Interviewer: A phenylalanine sits on a helix of our target, a DUF1398 family protein from Bacillaceae, facing the long CDR3 loop of a nanobody.

The target: MLDELSQRGINEYEIEVATGQATYKGVYKEFKTDSQVNLVVSDNFNRKKVLAAIANISLPFLAFLQEIAEAGIVSYRVLIQEKKVLYLGARGEEIEEQLKI

The starting nanobody: QVQLVESGGGLVQPGGSLRLSCAASGSIFRRYTHGWYRQAPGKQRELVAHITSSGSTNYADSVKGRFTISRDNAKNTVYLQMNSLKPEDTAVYYCNEERGGLRGEGLVDDDGYGSWGQGTQVTVSS

Backbone model:
Amino acid sequence: MLDELSQRGINEYEIEVATGQATYKGVYKEFKTDSQVNLVVSDNFNRKKVLAAIANISLPFLAFLQEIAEAGIVSYRVLIQEKKVLYLGARGEEIEEQLKI
Amino acid sequence: QVQLVESGGGLVQPGGSLRLSCAASGSIFRRYTHGWYRQAPGKQRELVAHITSSGSTNYADSVKGRFTISRDNAKNTVYLQMNSLKPEDTAVYYCNEERGGLRGEGLVDDDGYGSWGQGTQVTVSS
């Protein structure tokens, strides 16, 4: 899955949590999706709640976005080569996830 | 391209039952996770239940034991059987076909526009 994106020349993508909008970036191209949802991102960053959402691999994508929005995440970036996700809160809070392929 | 049409909502007394249906078209139905979500006035949309491509189910705590999600791959249809309904279950119910994958990687090939239906109203009132 991430390997397929890499083979298409995509190096990273970013998700805006409030909308579910994705921005895919490669060397020569950038592509944005439309908004999927309209969520309220909490003012209160909750690291424990973010980690719980990350650990629940059975969450559908939109339910995952709702959980991390309630935990104060505004966006996240997926670094495809590193298989890493960087989560960002409104005041610069950061959480890192290492993807298992 | 995915189109989802919910039906089966209505007005029912507390303790009653309803069965919601979601007919899907424009996708390979059996490959995707499907879910039921609901939105009450003044609240955000919340997950009620989902069923994975392998048939595994999950439920919100508030409906566990009362609601059952199922699907019929031959009819491209997802169902929500709602028993022992309470006034708190009053909401518009939406079905969804998940296209995002684990962290959004699936959206690159998805137009995204047809992943929700228009919703069906469920009203539980004495």

What kind of evidence do we have?

Designer: Every structure and outcome here is computed, and none is measured in an assay. Numbering runs sequentially along each chain, without an antibody scheme. That phenylalanine is the target's Phe61, and all substitutions are in the binder.

Interviewer: We begin in CDR3 with Leu102→Trp, Arg103→Glu and Val108→Tyr. Leu102 rests on target Ile57, and Val108 on target Leu5, Arg8 and Tyr24. Arg103 forms a salt bridge with target Glu97 amid a network of hydrogen bonds. Keep the variant or drop it?

Designer: Drop it; predicted binding suffers badly, and no reliable pose emerges. Placing glutamate opposite Glu97 could cause repulsion, but either new aromatic ring might also clash.

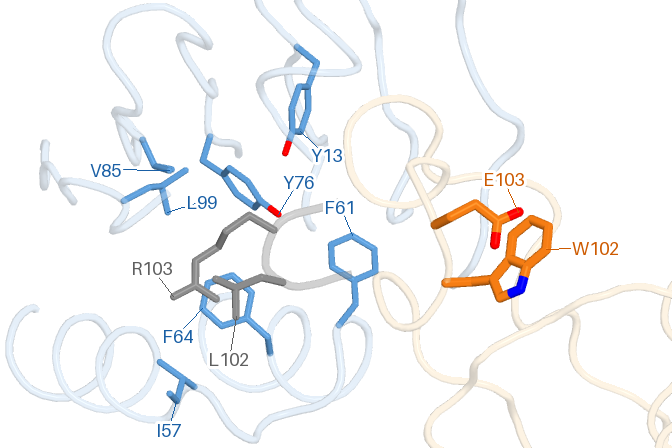
Arg103→Glu and Leu102→Trp overlaid on the earlier pose near target Tyr13, Ile57 and Phe64, with old side chains gray, new ones orange and target residues blue. These views use one predicted model apiece and draw its polar contacts as dashes; the text goes by what most predictions agree on, which may be fewer bonds.

Interviewer: Gly101 only grazes target Phe61. What's the effect of Gly101→Leu?

Designer: Negative, as modelled. The binder's placement becomes uncertain. Perhaps the loop needs glycine's backbone freedom here.

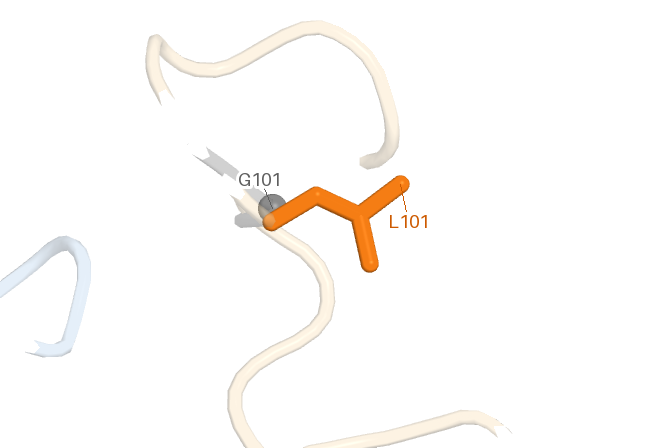
Gly101→Leu, with no target residue near enough to draw.

Interviewer: Its neighbor Gly100 also brushes target Phe61. Verdict on Gly100→Leu?

Designer: Detrimental in the prediction, again without a trustworthy pose. A side chain here may disturb the loop's shape.

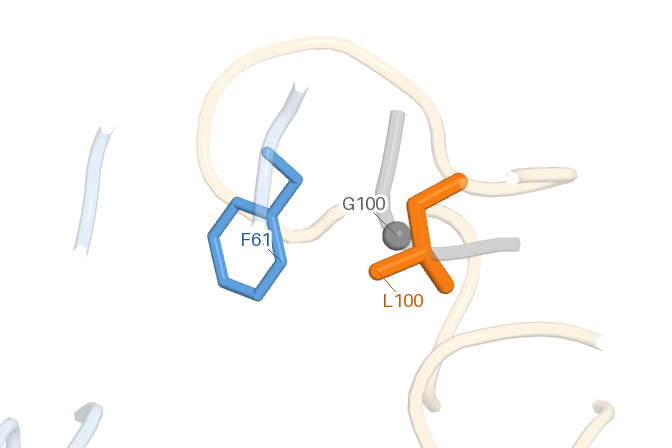
Gly100→Leu beside target Phe61.

Interviewer: Gly104's backbone hydrogen-bonds to target Tyr24, and Leu107 lies against target Tyr24 and Phe61. If the binder carried Gly104→Ser, Leu107→Gln and Gly100→Ala, would binding get stronger?

Designer: No, it is predicted to weaken sharply, with no dependable pose. Losing the glycines may strain the loop, and polar glutamine may suit the aromatic surface poorly. Their effects can't be separated.

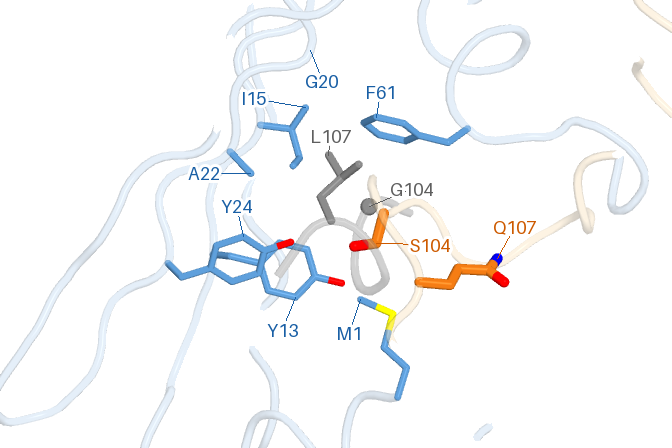
Gly104→Ser and Leu107→Gln near target Tyr13, Tyr24 and Phe61.

Interviewer: Now His50→Ser in CDR2, with Asn96→Met and Ser115→Lys in CDR3. His50 leans on target Pro60, while Asn96 and Ser115 skim target Leu62 and Gln36, respectively. Better or worse than the running best?

Designer: Better; predicted binding improves greatly, making this the running best. Ser50 still meets Pro60, while Met96 and Lys115 make no lasting contact. Binder Thr52 now packs against target Ser58, and binder Asn58 hydrogen-bonds to target Asn56 and Ser58. The smaller serine may let CDR2 settle closer, though this step doesn't isolate it.

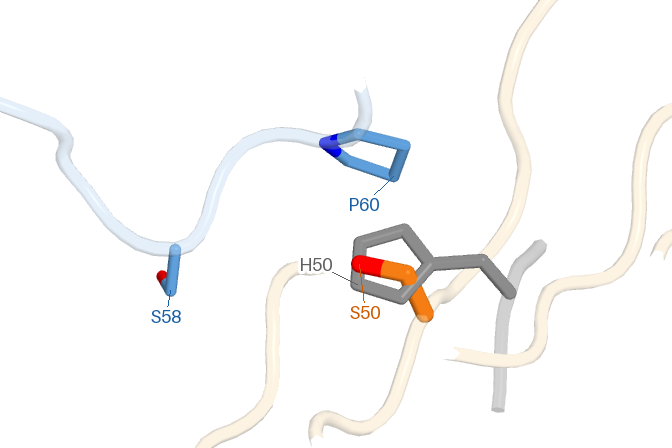
His50→Ser beside target Ser58 and Pro60.

Interviewer: Leu102 still rests on target Ile57. Before I put Leu102→Lys on the order sheet, does it hurt binding?

Designer: Yes, computed binding suffers severely. Lysine hydrogen-bonds to the target backbone at Ala53, Ile54 and Asn56 and packs on Phe64. Meanwhile, binder Arg103 loses its hold on target Ile54, Phe64 and Tyr87, though it picks up Leu99. Lysine seems to intrude on its neighbor's place.

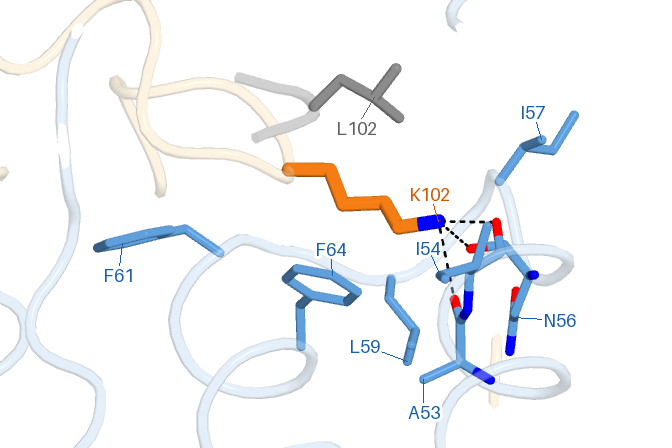
Leu102→Lys among target Ala53, Ile54, Asn56, Ile57 and Phe64.

Interviewer: In the running best, CDR3's Tyr113 hydrogen-bonds to the backbone of target Gly20 and nestles against Gln36, Val37, Phe61, Leu62 and Leu65. Would you keep Tyr113→Phe?

Designer: Keep it; predicted binding improves, and we carry it forward. The ring retains its packing without the hydrogen bond. In this largely hydrophobic pocket, burying a hydroxyl probably costs more than the bond repays.

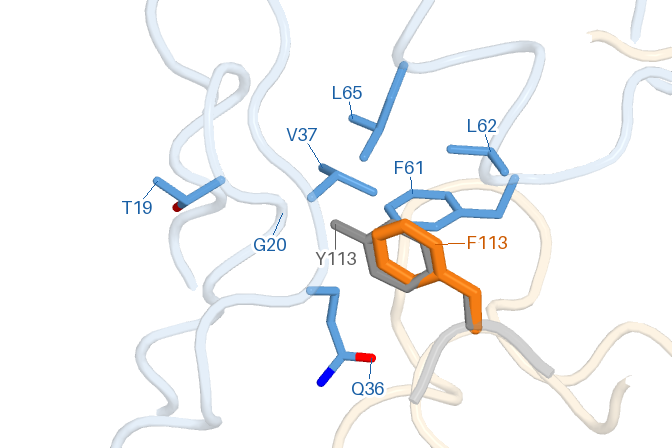
Tyr113→Phe among target Gly20, Val37, Phe61, Leu62 and Leu65.

Interviewer: Take Ser50→His, Met96→Asn and Asp109→Gly. Ser50 touches target Pro60, Met96 has no stable partner, and Asp109 forms a salt bridge with target Arg8. What's the effect?

Designer: Negative, by prediction. Histidine hydrogen-bonds to target Ser58, but binder Thr52 and Asn58 lose the contacts they had gained, which fits the idea that bulk at 50 holds CDR2 away. Asn96 stays unengaged. The salt bridge goes too, so the cost may be shared.

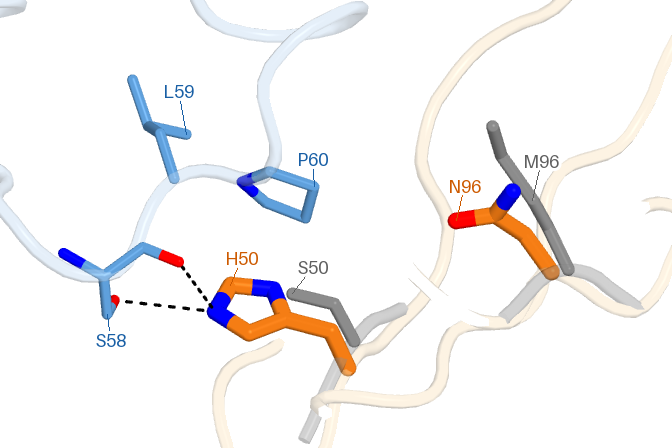
Ser50→His and Met96→Asn, with target Ser58, Leu59 and Pro60.

Interviewer: Val108 covers target Leu5, Arg8, Tyr24 and Phe31, with a backbone hydrogen bond to Tyr24, while Gly101 grazes Phe61. Verdict on Val108→Arg with Gly101→Asp?

Designer: Detrimental, as computed. Arg108 keeps some packing but loses that bond and approaches target Arg8, where repulsion is likely. Asp101 hardly reaches the target. The loop's contacts shift, with Glu105 engaging target Met1 and Leu2 and Leu102 leaving target Ile57.

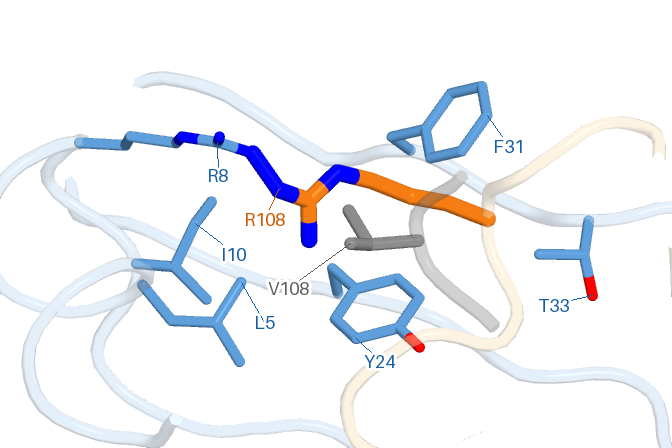
Val108→Arg near target Leu5, Arg8, Tyr24 and Phe31.

Interviewer: Would Leu102→Gly with Gly104→Ala strengthen binding? At present Leu102 meets target Ile57, and Gly104 bonds through its backbone to target Tyr24.

Designer: No, it is expected to weaken greatly. Both contacts vanish. Gly102 just brushes target Phe61, Ala104 meets target Leu99, and binder Leu107 comes off target Ala22 and Phe61. Removing a hydrophobic contact while restricting the backbone may reshape the loop.

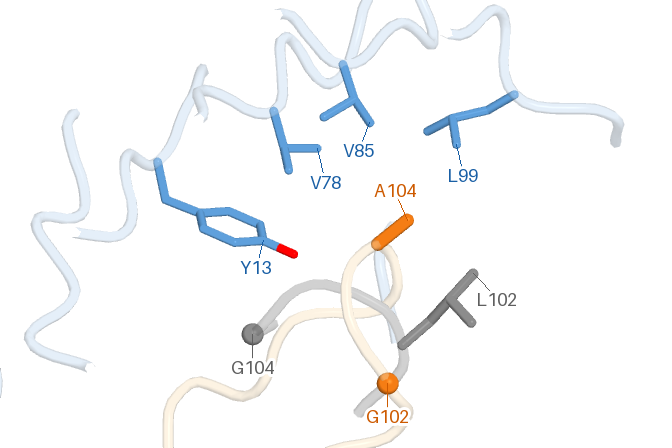
Gly104→Ala and Leu102→Gly, with the old binder laid onto the new pose, near target Tyr13, Val78, Val85 and Leu99.

Interviewer: Consider Ser56→Ala in CDR2 with Phe113→Tyr. Ser56 skims target Ser58, and Phe113 fills the pocket by target Val37, Phe61, Leu62 and Leu65. Better or worse than the running best?

Designer: Worse; predicted binding drops. Ala56 remains marginal. Tyr113 hydrogen-bonds to the backbone of target Thr19 and Gly20 but no longer packs on Leu62. Given the earlier comparison at 113, the hydroxyl is the likelier cause.

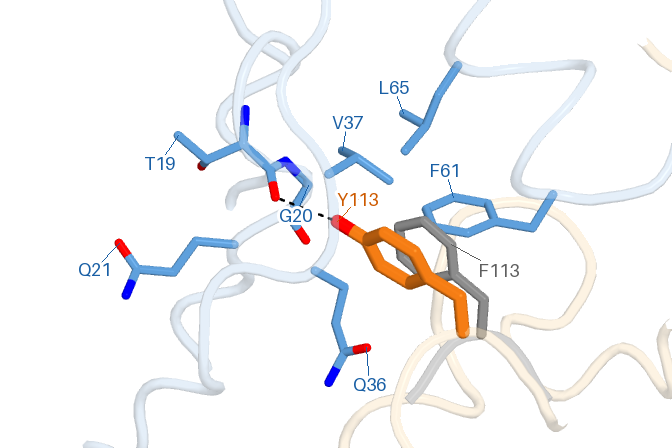
Phe113→Tyr near target Thr19, Gly20, Val37, Phe61 and Leu65.

Interviewer: Binder Asn58 hydrogen-bonds to target Asn56 and Ser58, and Gly100 brushes target Phe61. Does Asn58→Leu with Gly100→Asp hurt?

Designer: Yes, modelled binding suffers heavily. Leucine packs on target Ser58 and Leu59 but cannot make the side-chain hydrogen bonds, and binder Thr52 loses its contact. Asp100 only grazes target Met1. Both the lost polar pairing and the lost glycine could matter.

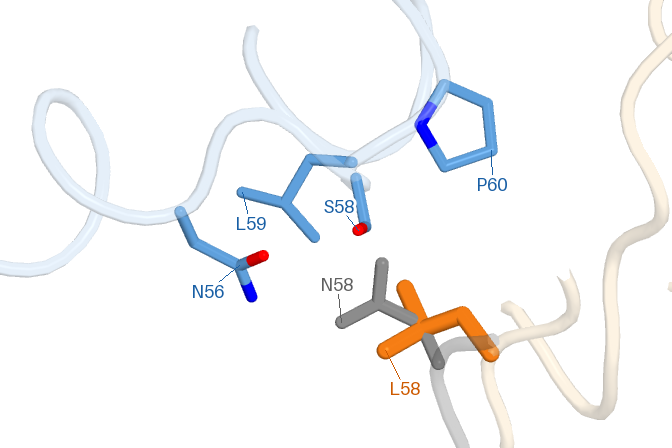
Asn58→Leu beside target Asn56, Ser58 and Leu59.

Interviewer: Gly112, in CDR3, lightly touches target Gln36. Keep or drop Gly112→Leu?

Designer: Drop it; predicted binding falls. Leucine does pack against Gln36, so the contacts don't explain the loss. Glycine may help the backbone position Phe113.

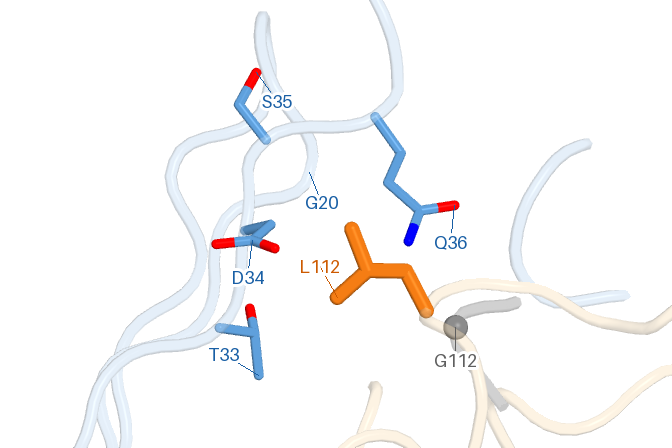
Gly112→Leu near target Thr33, Asp34 and Gln36.

Interviewer: What's the effect of Gly100→Pro with Leu102→Gln, given Gly100's faint contact with target Phe61 and Leu102's packing on target Ile57?

Designer: Strongly negative in the model. Pro100 scarcely reaches target Met1, and Gln102 trades packing for hydrogen bonds to the backbone of target Ile57 and Leu59. That may be a poor exchange, and proline may also constrain the loop.

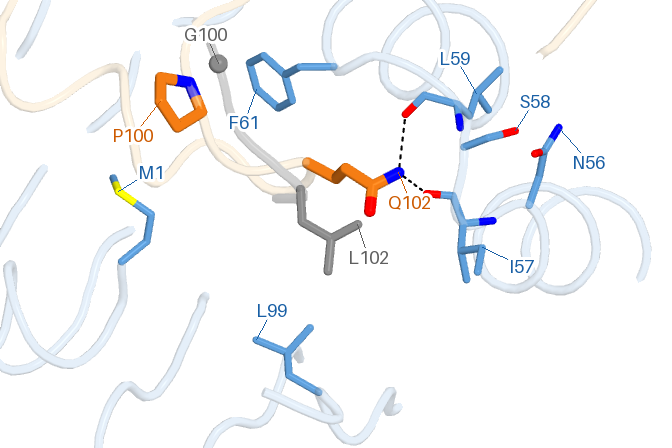
Leu102→Gln and Gly100→Pro near target Met1, Ile57, Leu59 and Phe61.

Interviewer: Verdict on Met96→Asn with Val108→Ile? Met96 has no persistent contact, and Val108 sits on target Leu5, Arg8, Tyr24 and Phe31.

Designer: Beneficial, as predicted, so this becomes the running best. Ile108 keeps the same partners and the backbone bond to Tyr24. Binder Asp111 gains contacts with target Thr33 and Asp34, and binder Asn58 with target Leu59, though Leu107 and Phe113 shed some packing. Isoleucine may fill the patch more snugly, but Asn96, while not engaging the target, could contribute indirectly.

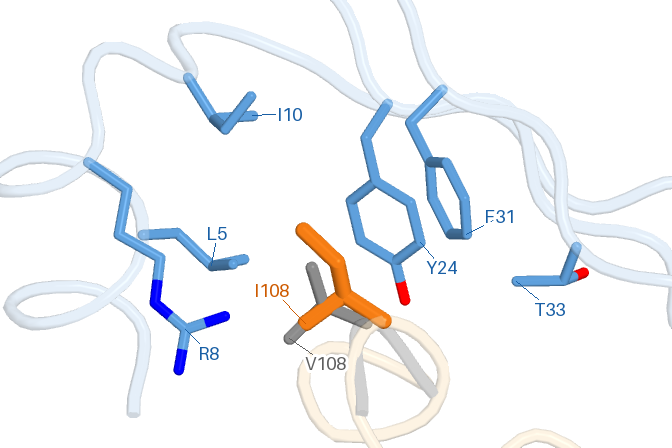
Val108→Ile against target Leu5, Arg8, Tyr24 and Phe31.

Interviewer: Asp109 pairs with target Arg8, and Gly112 skims target Gln36. Would Asp109→Gly with Gly112→Pro make binding stronger?

Designer: No, predicted binding becomes much weaker. Proline packs on Gln36, but the salt bridge disappears and binder Asp111 leaves target Thr33. Lost charge pairing and a stiffer backbone are both plausible causes.

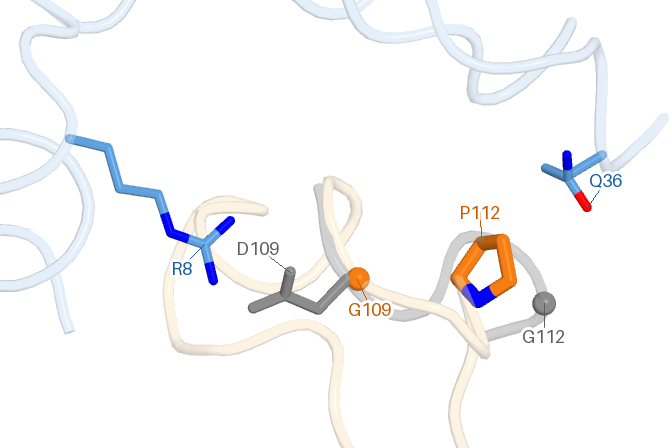
Gly112→Pro and Asp109→Gly with target Arg8 and Gln36.

Interviewer: How does Gly101→Tyr with Ile108→Thr compare with the running best? Gly101 brushes target Phe61, and Ile108 occupies the patch around target Leu5 and Tyr24.

Designer: Far worse; computed binding drops steeply. Neither new residue holds a contact, Asp109 loses its salt bridge, and Leu102 moves from target Ile57 to Leu99. Threonine may be too polar for the patch, or tyrosine may distort the loop.

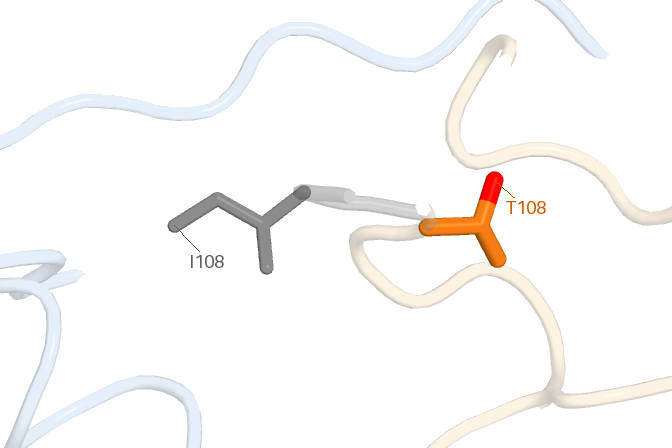
Ile108→Thr, with the old binder laid onto the new pose and no target residue near enough to draw.

Interviewer: Now Arg99→Lys, Leu102→Ile and Arg103→Lys. Arg99 has no regular partner, Leu102 rests on target Ile57, and Arg103 reaches target Ile54, Phe64, Tyr87 and Glu97. Do they hurt?

Designer: Yes, predicted binding suffers greatly. Lys103 keeps the Glu97 salt bridge and the Tyr87 bond but loses Ile54 and Phe64. Ile102 only skims its surroundings, and Lys99 stays unengaged. Shape seems to matter beyond charge and hydrophobicity, though no substitution is isolated.

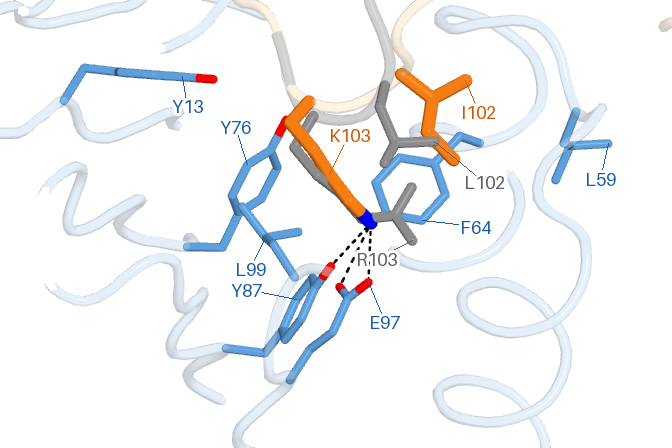
Arg103→Lys and Leu102→Ile near target Tyr13, Phe64, Tyr87 and Glu97.

Interviewer: Keep or drop Asn58→Pro, Gly104→Ser and Ile108→Phe? Binder Asn58 hydrogen-bonds to target Asn56 and Ser58, Gly104 bonds to target Tyr24, and Ile108 packs around that same tyrosine.

Designer: Drop it; predicted binding is far poorer, and no convincing pose forms. Proline lacks asparagine's polar side chain, serine may crowd the loop, and phenylalanine may overfill the patch. Any could be responsible.

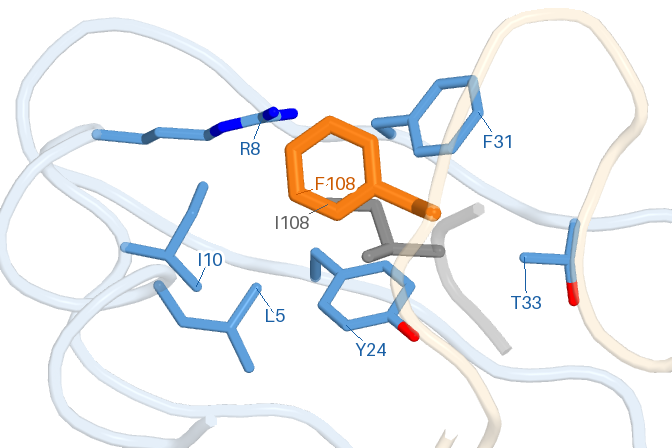
Ile108→Phe near target Leu5, Arg8, Tyr24 and Phe31.

Interviewer: Which design comes out best overall?

Designer: The one carrying His50→Ser, Val108→Ile, Tyr113→Phe and Ser115→Lys, with position 96 back to asparagine. It is predicted to bind far better than the start, with a confidently modelled interface.

Its sequence: QVQLVESGGGLVQPGGSLRLSCAASGSIFRRYTHGWYRQAPGKQRELVASITSSGSTNYADSVKGRFTISRDNAKNTVYLQMNSLKPEDTAVYYCNEERGGLRGEGLIDDDGFGKWGQGTQVTVSS

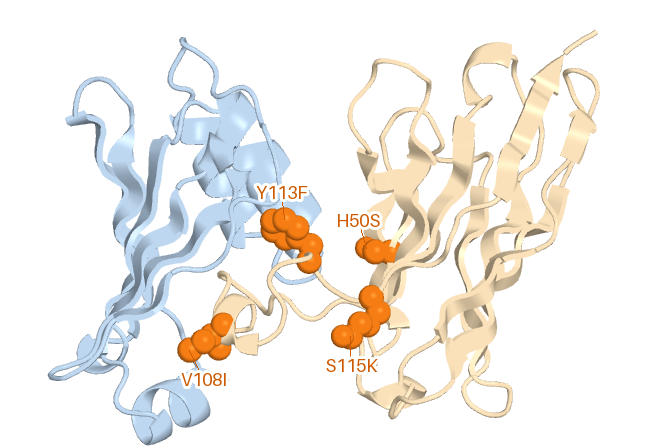
The final complex, with the target pale blue, the binder pale orange and side chains that differ from the start as orange spheres.

Interviewer: So what does this target want from a binder?

Designer: The predictions favor a CDR3 with closely fitted hydrophobic side chains: Phe113 in the pocket beside target Phe61, Leu62 and Leu65, Ile108 over target Leu5, Tyr24 and Phe31, Leu102 on target Ile57, and Leu107 on target Ala22 and Phe61. They favor Arg103 facing target Glu97 and Tyr87, and Asp109 facing target Arg8. In CDR2, a small residue at 50 appears to let binder Asn58 bond to the target's Asn56–Ser58 loop.

They argue for keeping the glycines at 100, 101 and 112, and probably at 104, which is only ever changed alongside other positions. They disfavor a hydroxyl at 113, a replacement for leucine at 102, and charged, polar or aromatic side chains at 108, although the evidence at 108 comes entirely from combined substitutions. Added hydrogen bonds tend not to pay in these models when they displace packing that already fits.